Mutating a minibinder against a HicB-like antitoxin

The target is a HicB-like antitoxin domain-containing protein from Burkholderiaceae.

Target sequence: MQYPIYVHGDSRSGFRASFADLPLACAHGATLDELRSNAQGAVELQYDRSEQLIPAPTGSMSELQSLAMDDGQGIWMYVEINLVRVTSQAVSVEFSLPESLLRQVDACAKQRHLTRSAFFALAAAREVGGHRNG

Starting binder sequence: MTLEEAFERLRRVARTPEQREAYRVFRRAHERHGPDSRAISEEALEAIAYIYSDEVALAFFETMRALHRWAASQ

This is the structural model for those sequences.
Amino acid sequence: MQYPIYVHGDSRSGFRASFADLPLACAHGATLDELRSNAQGAVELQYDRSEQLIPAPTGSMSELQSLAMDDGQGIWMYVEINLVRVTSQAVSVEFSLPESLLRQVDACAKQRHLTRSAFFALAAAREVGGHRNG
Amino acid sequence: MTLEEAFERLRRVARTPEQREAYRVFRRAHERHGPDSRAISEEALEAIAYIYSDEVALAFFETMRALHRWAASQ
């Protein structure tokens, strides 16, 4: 799956990148091939230590350009991330829904390039996070 | 390195049709927008996404830095 990364680079220090959709993942490399390999490793590391759902990539370039990480001194690039290689400690849950509601969920998730599980996790995280002041 | 020197380096290292188109779009965007580096970046952005080699990528980064320095001095 193609993910947007914001890349800075120069001949002395090489390349460094941050993910638009994976805020804790960052990578460095002396070459673009090394940067891509380390970007894959950063995603694997983040989700091996976390039960977090892997977000879908942002598809809108105008949305990417509005992010704070776009300081105007780097370049947006795409990196291929092999999600099959990412190990997760997600727990399986079972529950029942009205069939018509599930159809609406699946249609909405498909339009947003989300899995059913991703859709529910994002909704739950929003609800949980919406009132979590210490 | 001056902005013109950076563009010339970028032109020399752009070998594939996609890389040459990225150079032309960036050059044209600069001609159109002058010191407005954000407008230049927005217009050129999709063309830049076709960078496939370290050499071309470094030339683009140097051109972006030269553009920001030039724009700041206008």

All structures and binding changes described here are computer predictions, not laboratory measurements.

What does Asp54→Asn do in the binder's fourth helix? The starting design, our first parent sequence, has no reliably placed binding pose, so Asp54 has no partners we can name.

Result: The variant is predicted to bind more weakly. It trades a negative charge for a similarly sized amide, but its pose is also uncertain and offers no explanation.

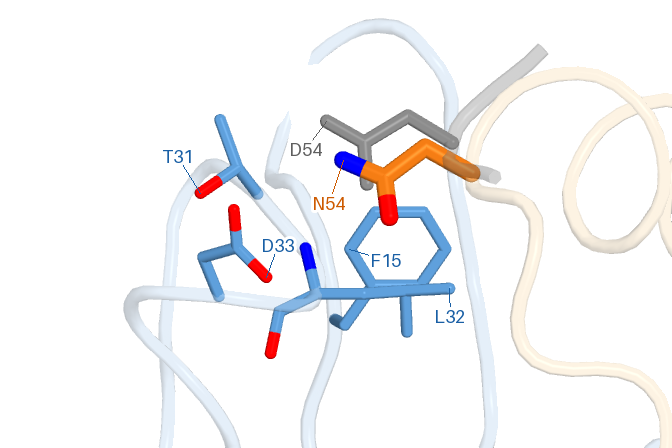
Asp54→Asn, with the old side chain in gray, the new one in orange, and target Phe15, Thr31, Leu32 and Asp33 in blue. The close-ups each come from a single predicted structure, whose polar contacts are dashed; some don't hold up in repeat predictions, and the text doesn't count them.

What about Asp54→His, which puts an imidazole ring at the same position?

Result: This mutation is also expected to reduce affinity. The binder still has no dependable placement, and aspartate stays.

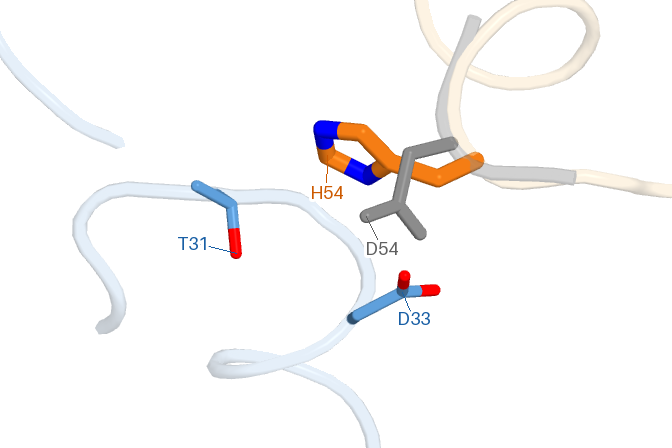
Asp54→His near target Thr31 and Asp33, with the old binder overlaid on the new pose.

How does Phe61→Asn fare? It swaps an aromatic ring in the binder's fourth helix for a small polar group.

Result: Predicted binding is worse. Losing hydrophobic surface could matter, though there are no trustworthy contacts to check that against.

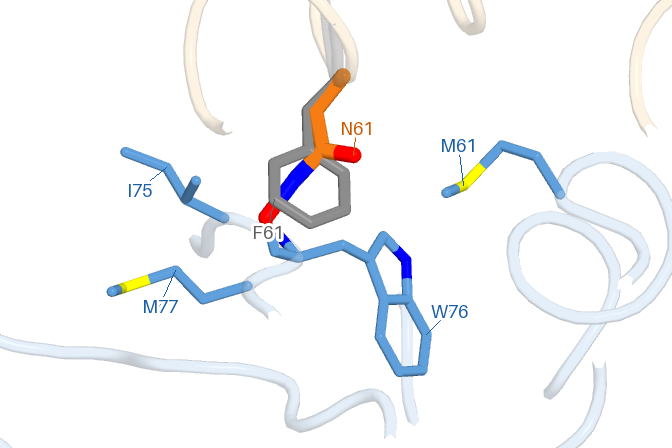
Phe61→Asn near target Met61, Ile75, Trp76 and Met77, with the old binder overlaid on the new pose.

What happens with Leu58→Pro, one turn earlier in that helix?

Result: The variant is predicted to bind more weakly. Its pose is unresolved, but proline lacks the backbone NH that helices use for hydrogen bonding, so a disturbed helix is plausible.

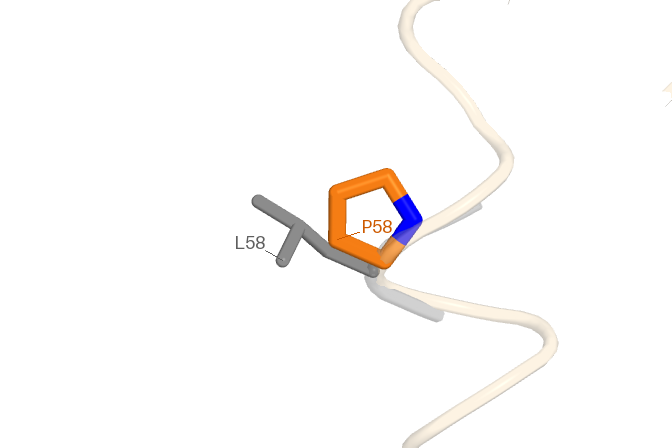
Leu58→Pro, with the old binder overlaid on the new pose and no target residue near enough to draw.

What if Asp54→Ser and His68→Ser place two small polar side chains along the fourth helix?

Result: The pair is expected to reduce affinity. The docking remains uncertain, and the two effects cannot be separated.

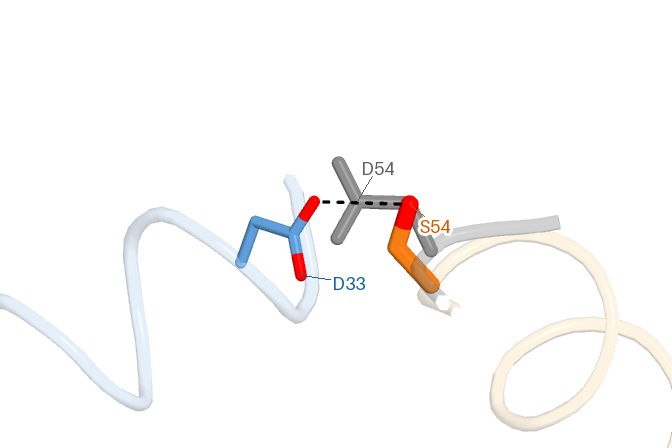
Asp54→Ser near target Asp33, with the old binder overlaid on the new pose.

How do Asp54→Tyr and Phe61→Ser behave together, adding a ring at one binder position and removing one at another?

Result: This variant is predicted to bind worse, again with no reliable pose to explain why. The starting design remains the parent sequence.

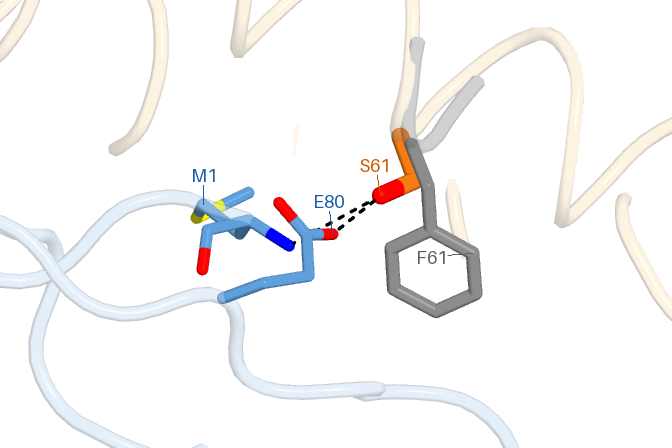
Phe61→Ser near target Met1 and Glu80, with the old binder overlaid on the new pose.

What comes of combining Ser41→Ile, in the binder's third helix, with Ser53→Asp, in the loop that follows it? Neither serine has known target partners.

Result: The variant is predicted to bind far more tightly and becomes the parent sequence. There is now a credible pose, yet Ile41 only grazes target Gly72 and Asp53 only brushes target Leu32. The benefit may be indirect: isoleucine could steady the third helix, and aspartate could cap the start of the fourth. Neither mutation can be credited alone.

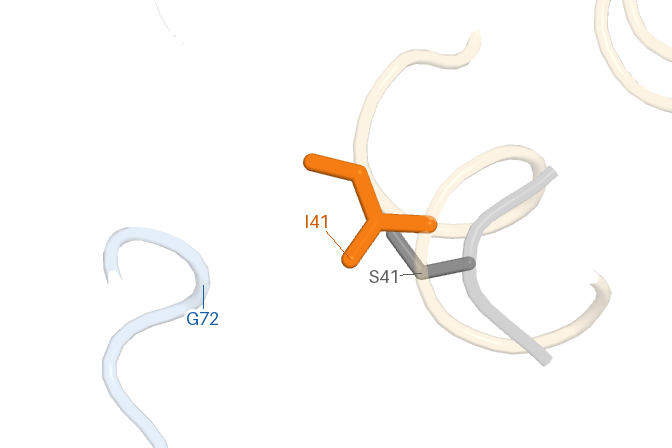
Ser41→Ile beside target Gly72.

What does Leu58→Ile do? In the parent sequence, this fourth-helix leucine rests against target Asp10, Ser11 and Phe15.

Result: It is expected to reduce affinity sharply. Ile58 touches the same three residues, but binder Met64 loses its packing with target Gln73, and binder His68 loses its hydrogen bond to that residue. Isoleucine branches closer to the backbone, which may shift the helix, though the local contacts do not explain so large a drop.

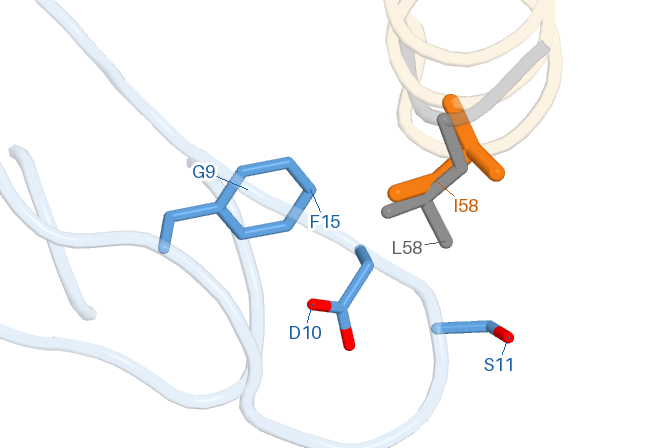
Leu58→Ile among target Gly9, Asp10, Ser11 and Phe15.

And Ala57→Ile, next door? The binder's small alanine lies against target Phe15.

Result: Predicted binding is far better, and Ile57 joins the parent sequence. It reaches target Leu32 and Ile75, probably filling hydrophobic space that a methyl group could not. Binder Ala49 also gains a backbone-to-backbone hydrogen bond with target Tyr78, and binder Tyr52 settles against target Met77. These gains apparently outweigh the loss of binder Asp54's contact with target Phe15 and binder His68's hydrogen bond to target Gln73.

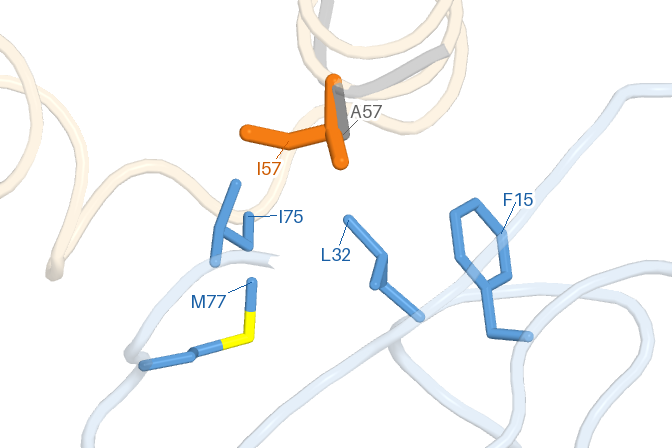
Ala57→Ile with target Phe15, Leu32, Ile75 and Met77.

How does the binder's loop respond to Tyr52→Leu? The tyrosine lies against target Arg36 and Met77 and hydrogen bonds to the backbone of target Tyr78.

Result: The variant is predicted to bind much more weakly. Leu52 makes only glancing contact with target Leu32 and Arg36. The fourth helix picks up contacts with target Gly9 and Phe15, while binder Glu42 and Leu45 lose theirs with target Gln65. This suggests that the binder shifts when the ring and its hydroxyl are gone.

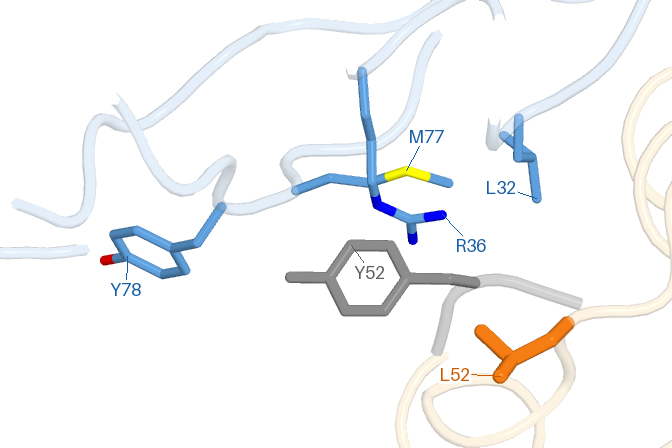
Tyr52→Leu with target Leu32, Arg36, Met77 and Tyr78.

What about Tyr52→Glu, which puts a negative charge where the ring meets target Arg36 and Met77?

Result: A large loss of affinity is expected here too. Glu52 hardly reaches target Leu32 and Arg36 and forms no salt bridge. Binder Leu45 gains contact with target Trp76, but binder Ala49 loses its backbone bond to target Tyr78, and binder Phe60 leaves target Ile75. Both replacements point to a need for tyrosine's combination of reach, flat surface and hydrogen bonding.

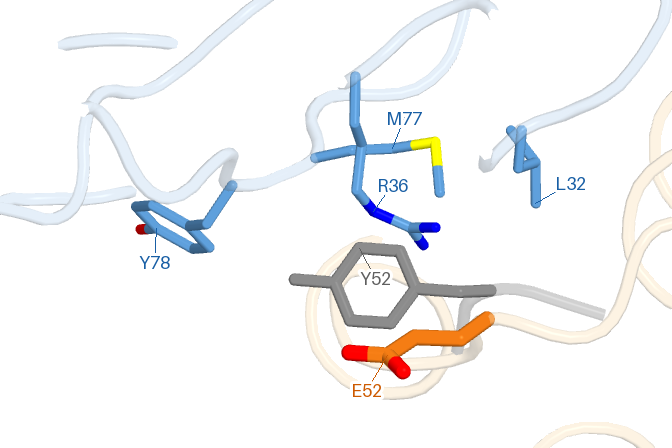
Tyr52→Glu with target Leu32, Arg36, Met77 and Tyr78.

What follows from making Asp53→Glu and Phe61→Tyr together? Binder Asp53 only skims target Leu32, while binder Phe61 nestles among target Val7, His8, Gly9, Phe15, Gly74 and Ile75.

Result: The pair is predicted to bind far worse, and the binder can no longer be placed reliably. The added hydroxyl may not fit the close surroundings of position 61, or the longer glutamate may upset the loop. This variant cannot distinguish the two.

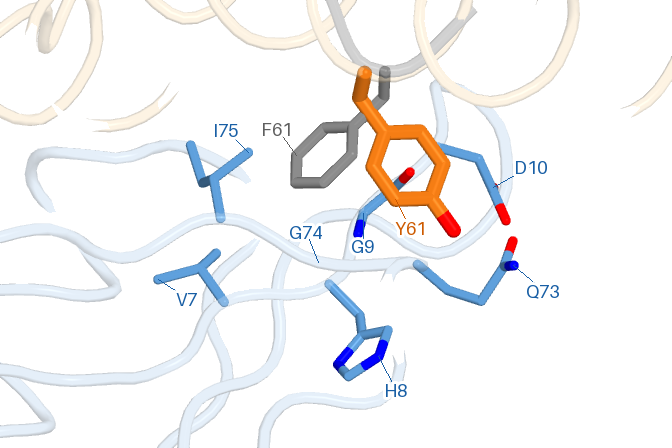
Phe61→Tyr, overlaid on the parent sequence's pose, with target Val7 to Asp10 and Gln73 to Ile75.

What does His68→Ser do on its own? Late in the binder's fourth helix, the histidine hydrogen bonds to the backbone of target Gly72.

Result: The mutation is expected to reduce affinity. Ser68 keeps no consistent contact with the target, probably because it is too short to span the gap.

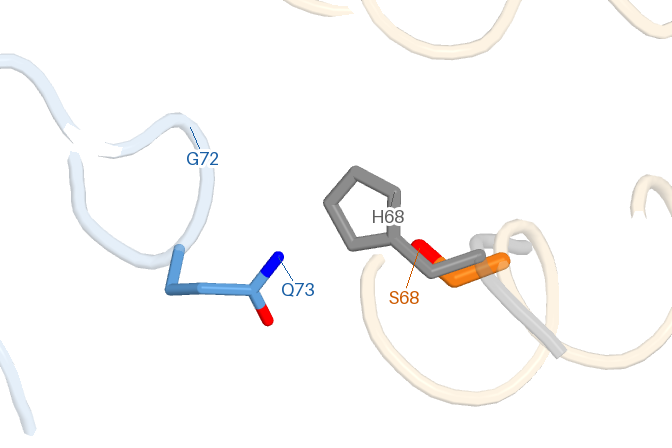
His68→Ser near target Gly72 and Gln73.

How does Met64→Glu fare, one turn earlier? The binder's methionine runs along target Gln73, Gly74 and Ile75.

Result: Much weaker binding is predicted. Glu64 retains only target Gln73, although binder Asp54 regains contact with target Phe15. A carboxylate is costly to shield from water, so it likely suits this patch less well than a flexible nonpolar chain.

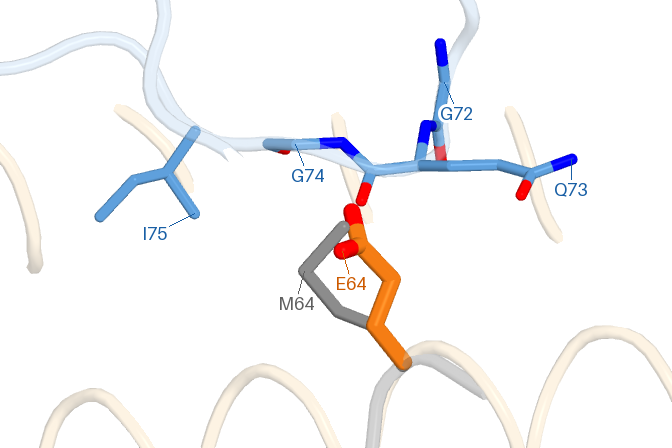
Met64→Glu with target Gly72, Gln73, Gly74 and Ile75.

What happens with Leu45→Gln in the binder's third helix? The leucine sits against target Gln65 and Ile75.

Result: The mutation is expected to enhance affinity and is carried into the parent sequence. Gln45 touches target Met61, Ile75 and Trp76 and hydrogen bonds to the backbone of Trp76. Its amide probably satisfies an exposed backbone group on that target strand while the rest of the side chain still packs.

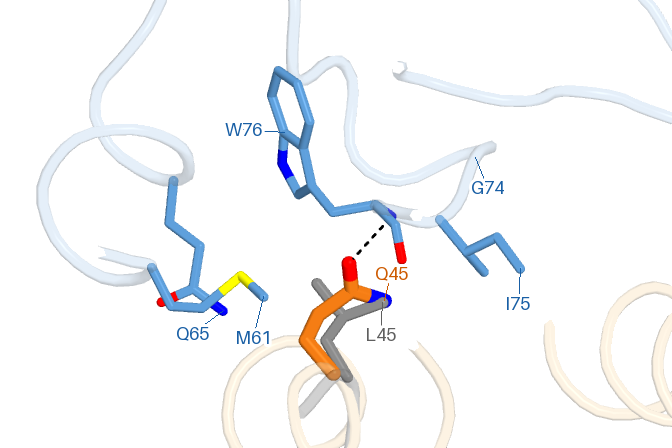
Leu45→Gln with target Met61, Gln65, Gly74, Ile75 and Trp76.

What does Gln45→Asn change? It removes one methylene from the binder side chain that meets target Met61, Ile75 and Trp76.

Result: The variant is predicted to bind about as well, and the parent sequence keeps Gln45. Asn45 loses target Met61 but retains the other two partners and the hydrogen bond, while binder Ile57 adds contacts with target Phe15 and Met77. The amide's bond seems to matter more than its exact reach.

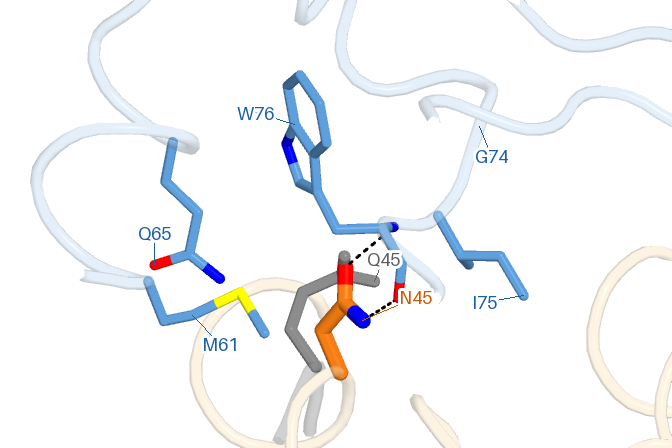
Gln45→Asn with target Met61, Gln65, Gly74, Ile75 and Trp76.

The best design in the series carries Ser41→Ile, Leu45→Gln, Ser53→Asp and Ala57→Ile, and is predicted to bind far more tightly than the start.

Final sequence: MTLEEAFERLRRVARTPEQREAYRVFRRAHERHGPDSRAIIEEAQEAIAYIYDDEVILAFFETMRALHRWAASQ

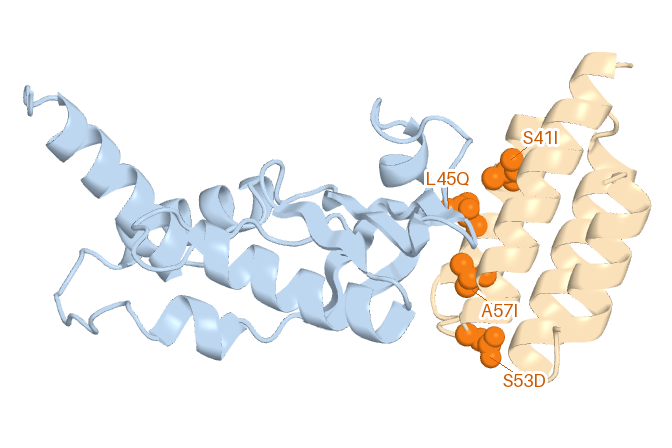
The final complex, with the target in pale blue, the binder in pale orange and the side chains that differ from the start as orange spheres.

Against this target, the predictions favor a nonpolar binder face centered on target Ile75 and extending to target Phe15 and Leu32. On the binder, that means isoleucine over alanine at 57, leucine at 58, phenylalanine at 61 and methionine at 64, with Ile48 and Phe60 also covering target Ile75.

Around that face, they favor hydrogen bonds to the target's backbone: an amide at binder position 45 for target Trp76, binder Tyr52 and the Ala49 backbone for target Tyr78, and binder His68 for target Gly72. Binder Arg38 adds a salt bridge to target Asp70, and binder Arg65 bonds to the backbone of target Gly9, though neither is varied here. Binder Ile41 and Asp53 are favored as a pair despite little direct contact.

The predictions argue against leucine or glutamate at binder position 52, isoleucine or proline at 58, glutamate at 64, serine at 68, and Glu53 combined with Tyr61. Binder Asp54, which meets target Thr31 and Leu32 in the final model, also seems worth keeping, although its replacements are compared only in designs with uncertain poses.